Q: The target is a heavy metal transporter from the Patescibacteria group, possibly just one domain of it: MKKVTLKLNGMHCTSCSVLIDTVLEELPGVKSSKTSYADQKVEVEFDPNLVDTQQMVVAIQSEGYEATP

The starting binder is a nanobody, numbered sequentially along its chain: EVQLVESGGGLVQAGGSLGLSCSASGLKHSPIVPGWYRQAPGKQREFVARIGDGDPPEYADTVKGRFTISRDNAKNTVYLQMNSLKPEDTAVYYCSSLFDDRKLYWGQGTLVTVSS

The two are predicted to dock like this:
Amino acid sequence: MKKVTLKLNGMHCTSCSVLIDTVLEELPGVKSSKTSYADQKVEVEFDPNLVDTQQMVVAIQSEGYEATP
Amino acid sequence: EVQLVESGGGLVQAGGSLGLSCSASGLKHSPIVPGWYRQAPGKQREFVARIGDGDPPEYADTVKGRFTISRDNAKNTVYLQMNSLKPEDTAVYYCSSLFDDRKLYWGQGTLVTVSS
């Protein structure tokens, strides 16, 4: 298992932190996601054999936000 | 047990307007972040608009100024008013929300076709 922290941009909805966690945890290989609205960051624990950071970025972009490693 | 049902889709000419609605049933849970997404043929589903409780609406850049999301909590209904429609807006539109059970629910979609 690996951990990555992604910086978020464009999130103006406090409840959307739970939305981002839900979307990322539905990706196969993601063990957990912890999004901080205050810090505009998400920390993801994942299996690198099943999912990569780019898939996480794409999932976040599909919700209308930006994410950078 | 939560069900989301979209309605209001159809054929409209470019420059026209169309209103979509999304009704929620199975009322053991409350929607937290209702919103709209769309998927055009051959493309990935994309975010259109969302409206969280107590937060300002969020819109995709491609629809800002043309689309307006609103909600009526008494009717458990979310609306998307689409103005100045373009052929590029042609897609299946999906209603979706995170609910207070921390689950994400999706409707079956309603087709919007914008002819030139």

A: Every structure and outcome here is a computed prediction, with no binding measurements behind it.

Q: What does Phe99Leu do in the binder's CDR3, where Phe99 has no lasting contact with the target?

A: The mutant ranks better and becomes the baseline. Leu99 makes no lasting contact either, so the interface offers no explanation.

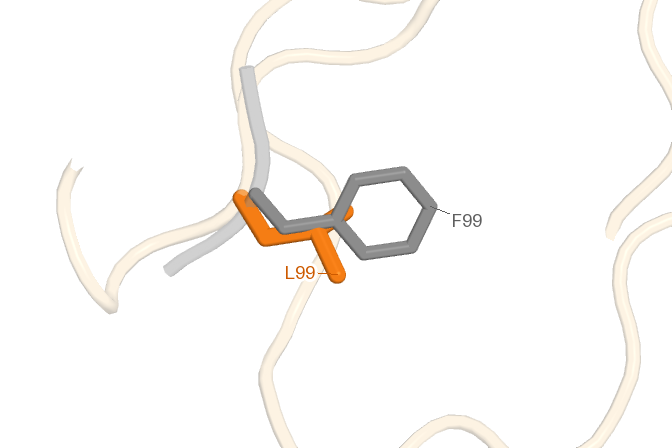
Phe99Leu has no target residue near enough to draw; close-ups show the old side chain in gray, the new one in orange and target residues in blue. Each close-up shows one of several predicted models, with close polar atoms joined by dashes; the text counts only contacts that most of the models share.

Q: Next door, Leu98 lies against Val18, Leu19 and Thr22 on a target helix. What about Leu98Ile?

A: Predicted affinity decreases, and leucine stays. Ile98 reaches the same residues and binder Asp55 gains hydrogen bonds to target Ser15, but binder Leu104 loses target Leu19. Branching closer to the backbone may fit this greasy patch less well.

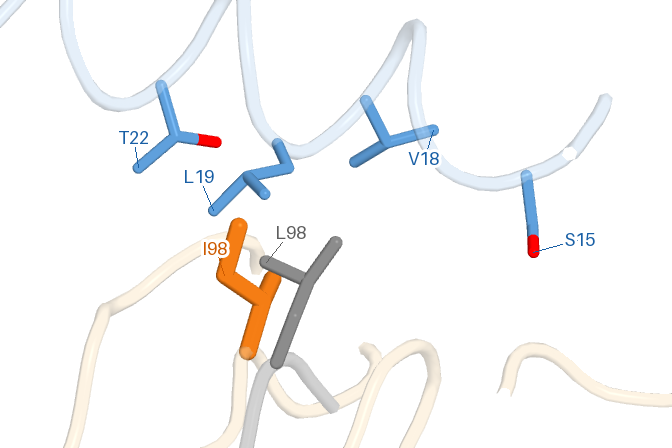
Leu98Ile is shown with target Ser15, Val18, Leu19 and Thr22.

Q: Ile32 in CDR1 rests on target Ser15, and Leu104 in CDR3 on target Leu19. How do Ile32Leu and Leu104Ile fare together?

A: The predicted effect is positive, and both enter the baseline. Leu32 only grazes Ser15, while Ile104 covers Thr22 as well as Leu19. Fuller coverage of the helix may help, though neither mutation can be credited alone.

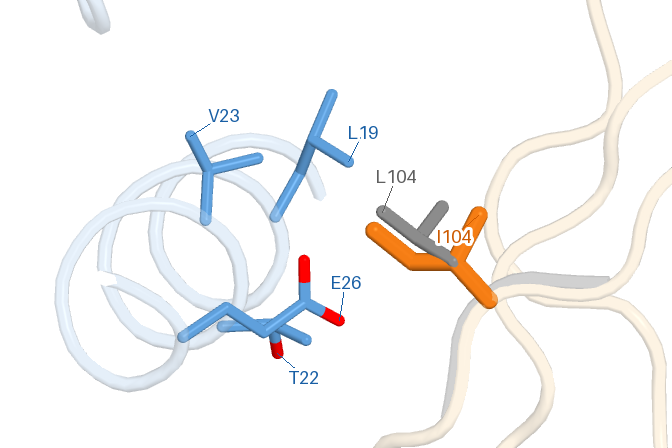
Leu104Ile is shown with target Leu19, Thr22, Val23 and Glu26.

Q: Gly52 in CDR2 just brushes target Cys13. What happens with Gly52His?

A: It ranks lower and is dropped. His52 meets target Cys13 and Cys16, and binder Phe47 gains a backbone hydrogen bond with target Ser62. However, binder Asp55 loses its hydrogen bonds to target Thr14, and binder Glu58 its bond to the target's His12 backbone. The ring probably crowds CDR2 out of position.

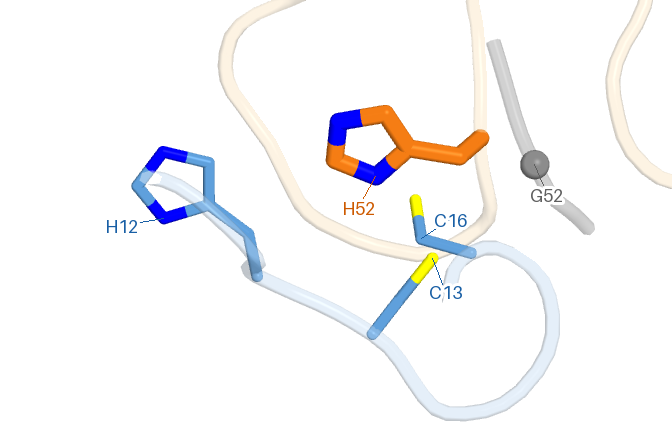
Gly52His is shown with target His12, Cys13 and Cys16.

Q: And Ser30Pro, at a CDR1 position with no persistent target contact?

A: This mutant ranks worse, so serine remains. Pro30 also stays clear of the target. Proline may restrict the loop awkwardly, but the contacts give no reason.

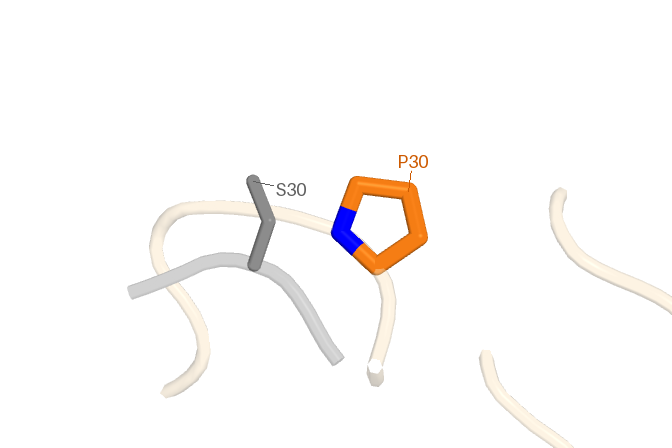
Ser30Pro is shown with no target residue close enough to draw.

Q: Asp55 in CDR2 touches target Cys13 and hydrogen-bonds to the side chain and backbone of Thr14. What does Asp55Glu change?

A: Predicted affinity is about the same, and the baseline keeps aspartate. Glu55 preserves those interactions, lies against Thr14 and adds a bond to the Ser15 backbone. The extra contacts may be offset by the cost of ordering a longer side chain.

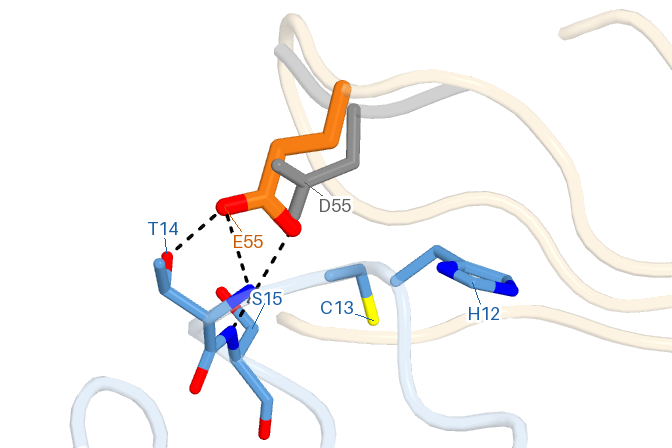
Asp55Glu is shown with target His12, Cys13, Thr14 and Ser15.

Q: Arg50 in CDR2 lies against target Leu19, Glu63 and Tyr65. It forms a salt bridge with Glu63 and hydrogen-bonds to that residue's backbone and to Tyr65. What comes of Arg50Gly?

A: The predicted effect is strongly negative, and the mutation is discarded. The binder can no longer be placed reliably on the target. Glycine supplies neither charge nor reach, which suggests that arginine anchors the interface.

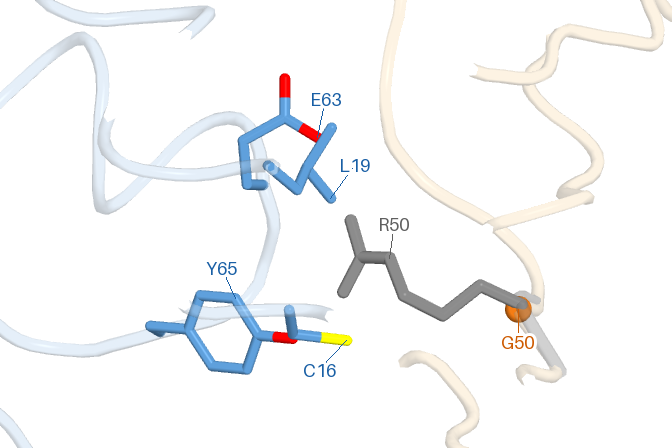
Arg50Gly, laid onto the baseline's pose, is shown with target Cys16, Leu19, Glu63 and Tyr65.

Q: What about Arg50Lys at that same site beside Glu63 and Tyr65?

A: It ranks worse, so arginine stays. Lys50 retains the salt bridge, the hydrogen bonds and the Leu19 contact, but no longer nestles against Glu63 and Tyr65. Positive charge seems to do part of the job, with arginine's broad, flat tip adding a closer fit.

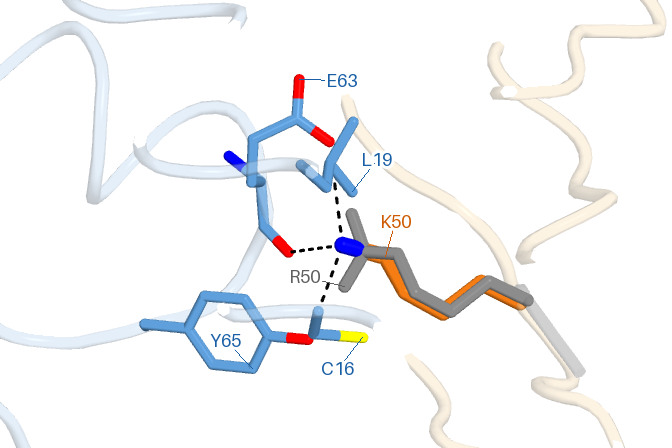
Arg50Lys is shown with target Cys16, Leu19, Glu63 and Tyr65.

Q: Val33 in CDR1 sits against target Ser15 and Cys16. How does Val33Ala do?

A: It is predicted to destabilize the complex and is not kept. Ala33 has no lasting target contact, presumably because a methyl group is too short to reach the helix.

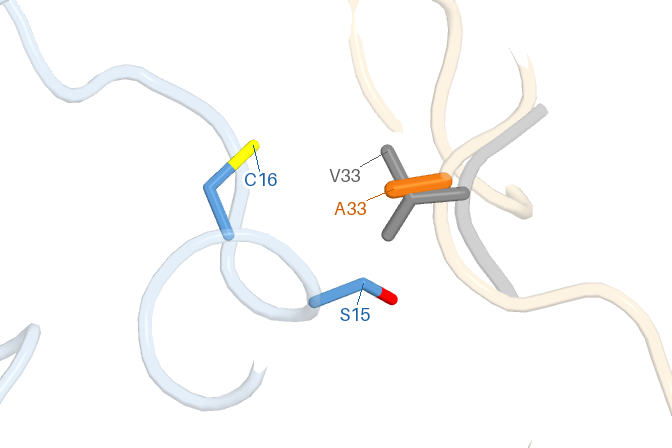
Val33Ala is shown with target Ser15 and Cys16.

Q: His29 in CDR1 makes no regular target contact, and Gly52 skims target Cys13. What if His29Phe is paired with Gly52His?

A: The pair ranks lower, leaving the baseline unchanged. Phe29 stays off the target, and His52 presses against Cys13. Binder Asp55 loses a hydrogen bond to target Thr14, and binder Glu58 loses one to the Cys13 backbone. Gly52His also ranks lower alone, so it is the likelier cause.

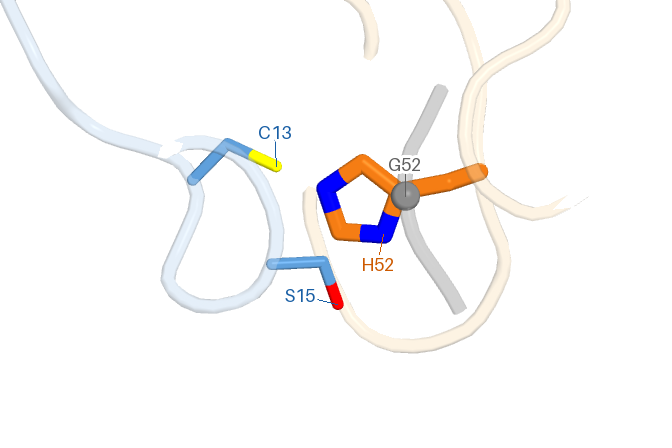
Gly52His is shown with target Cys13 and Ser15.

Q: Back at Asp55, which touches target Cys13 and hydrogen-bonds to Thr14, what does Asp55Gly do?

A: Predicted affinity increases, making this mutant the baseline. Gly55 only grazes target His12 and Cys13, and binder Glu58 loses its bond to the Cys13 backbone. In exchange, the backbone of binder Leu32 hydrogen-bonds to target Ser15, binder Val33 reaches target Leu19, and binder Asp53 bonds backbone to backbone with target Thr14. Glycine's small size and flexibility probably let the loops settle closer than either acidic residue allows.

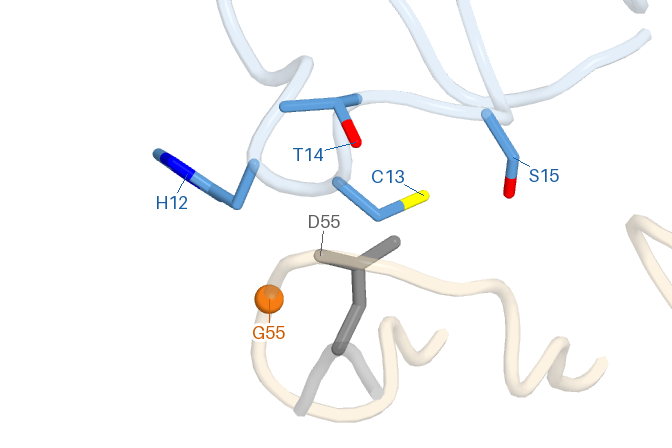
Asp55Gly is shown with target His12, Cys13, Thr14 and Ser15.

Q: How does Leu98Gln fare, given that leucine covers target Val18, Leu19 and Thr22?

A: Predicted affinity decreases sharply, and leucine is retained. Gln98 still touches Val18 and Leu19, and hydrogen-bonds to Thr22 and the Val18 backbone. Binder Arg102 gains a salt bridge with target Asp21 but leaves Val18. The new polar interactions probably cannot repay the cost of burying an amide on a largely hydrophobic surface.

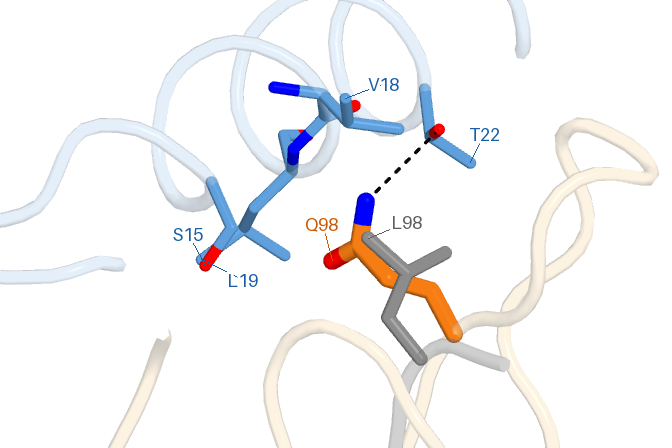
Leu98Gln is shown with target Ser15, Val18, Leu19 and Thr22.

Q: Glu58 in CDR2 lies against target Tyr65 and hydrogen-bonds to it and to the His12 backbone. What about Glu58Tyr?

A: It ranks far lower and is set aside. Tyr58 touches target His12 and bonds to the Gly64 backbone, but glutamate's link between His12 and Tyr65 is gone. The binder also loses Leu32's bond to Ser15, Val33's contact with Cys16 and Asp53's backbone bond with Thr14. The bulky ring seems to shift both loops.

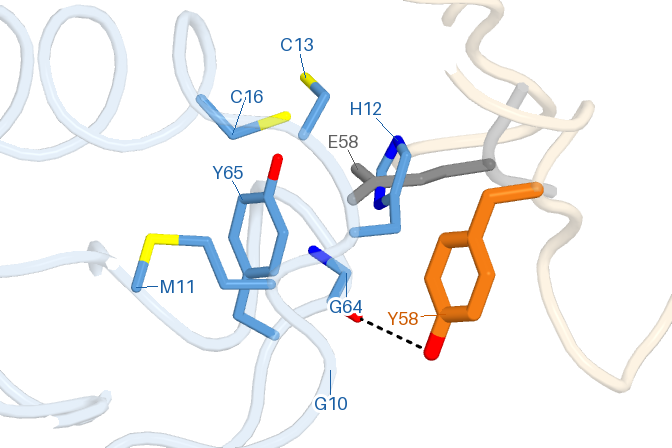
Glu58Tyr is shown with nearby target residues including His12, Gly64 and Tyr65.

Q: Gly54 in CDR2 bonds backbone to backbone with target Thr14. Arg102 in CDR3 touches target Val18 and forms a salt bridge with Glu25. What do Gly54Glu and Arg102Ser do together?

A: Their predicted effect is negative, and neither is kept. Glu54 hydrogen-bonds to Thr14 without the backbone pairing, while Ser102 only brushes Val18 and Thr22. Binder Leu32, Val33 and Asp53 lose their links to Ser15, Leu19 and the Thr14 backbone, respectively. The missing salt bridge, a disturbed CDR2 turn or both could be responsible.

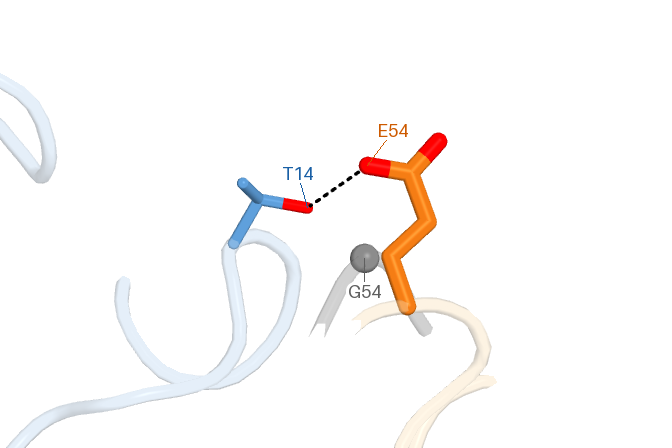
Gly54Glu is shown with target Thr14.

Q: Gly52 now lightly touches target Cys13 and Ser15. What is the outcome of Gly52Ile?

A: The mutant ranks much worse, so glycine stays. Ile52 contacts target Cys13 and Cys16, but binder Val33 loses Cys16 and Leu19, and binder Leu32 loses its bond to Ser15. As with histidine, added bulk appears to act as a wedge.

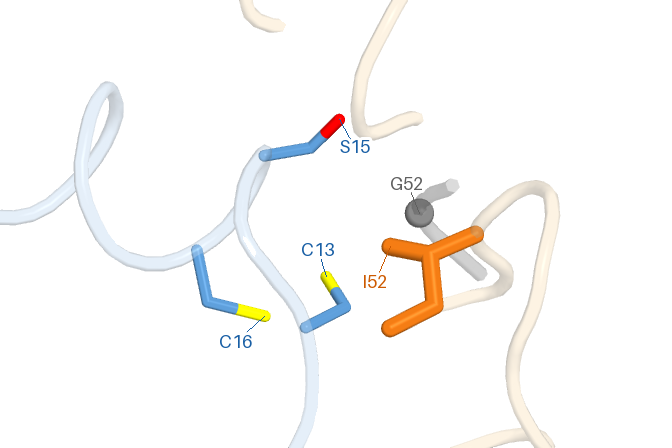
Gly52Ile is shown with target Cys13, Ser15 and Cys16.

Q: And Glu58Thr, replacing the glutamate that links target Tyr65 and the His12 backbone?

A: It is predicted to destabilize the complex greatly and is rejected. Thr58 touches His12 but makes neither hydrogen bond, and binder Leu32 and Val33 lose the same interactions as with Gly52Ile. Since both smaller threonine and larger tyrosine do poorly, glutamate's reach and hydrogen-bond-accepting tip probably matter more than size alone.

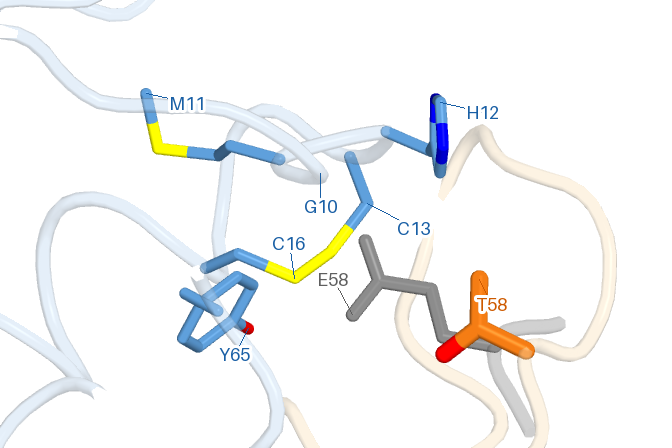
Glu58Thr is shown with nearby target residues including His12, Cys13 and Tyr65.

Q: What does Arg50Tyr do where arginine meets target Leu19, Glu63 and Tyr65?

A: Predicted affinity decreases steeply, and the baseline stands. No dependable binding arrangement emerges. A rigid, neutral ring cannot form the salt bridge with Glu63, so bulk is apparently no substitute for a long, positive side chain.

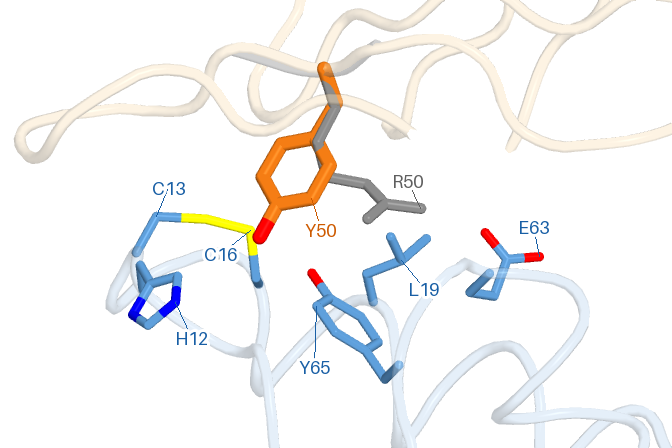
Arg50Tyr, laid onto the baseline's pose, is shown with nearby target residues including Leu19, Glu63 and Tyr65.

Q: Pro56 in CDR2 rests against target His12, and Leu98 against target Val18, Leu19 and Thr22. How do Pro56His and Leu98Phe fare together?

A: They rank far worse, and both are dropped. His56 hardly reaches His12, while Phe98 keeps leucine's partners. Binder Asp53 gains contact with target Cys13 and hydrogen bonds to Thr14, but binder Leu32 loses its bond to Ser15, and Val33 loses Cys16 and Leu19. Phenylalanine may be too large, or CDR2 may need proline's rigidity; the pair cannot separate these explanations.

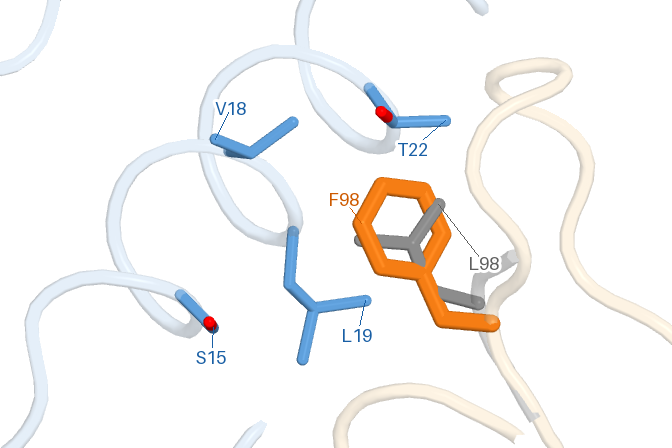
Leu98Phe is shown with target Ser15, Val18, Leu19 and Thr22.

Q: Which design is best overall?

A: The one carrying Ile32Leu, Asp55Gly, Phe99Leu and Leu104Ile. It ranks far higher than the start and has a confidently predicted interface: EVQLVESGGGLVQAGGSLGLSCSASGLKHSPLVPGWYRQAPGKQREFVARIGDGGPPEYADTVKGRFTISRDNAKNTVYLQMNSLKPEDTAVYYCSSLLDDRKIYWGQGTLVTVSS

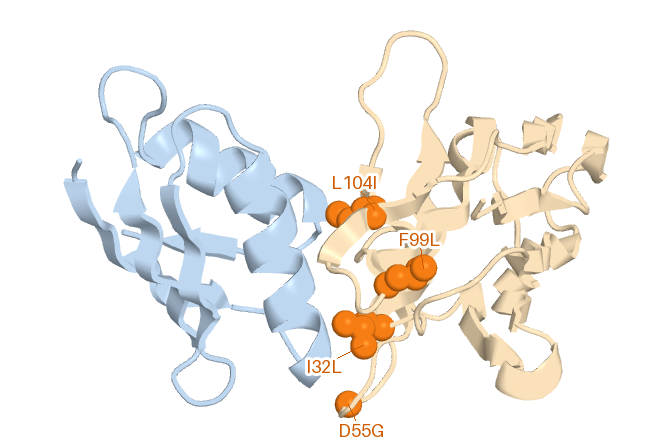
The final complex shows the target in pale blue, the binder in pale orange and the side chains that differ from the start as orange spheres.

Q: What does this target want from a binder?

A: The predictions favor a polar anchor, with binder Arg50 engaging target Glu63 and Tyr65, and binder Glu58 linking Tyr65 to the His12 backbone. Framework residues Tyr37 and Phe47 also meet Glu63, though neither is varied.

Along the target helix from Ser15 to Thr22, they favor medium-sized aliphatic side chains at binder Val33, Leu98 and Ile104. Binder Arg102 adds a salt bridge to target Glu25, though its value is not isolated.

Near target Cys13 to Ser15, they favor a compact CDR2, with glycine at 52 and 55 and the backbones of Asp53 and Gly54 supplying hydrogen bonds. They weigh against bulk at 52, a shorter side chain at 33, a polar or beta-branched one at 98, and every replacement tried at 50 and 58.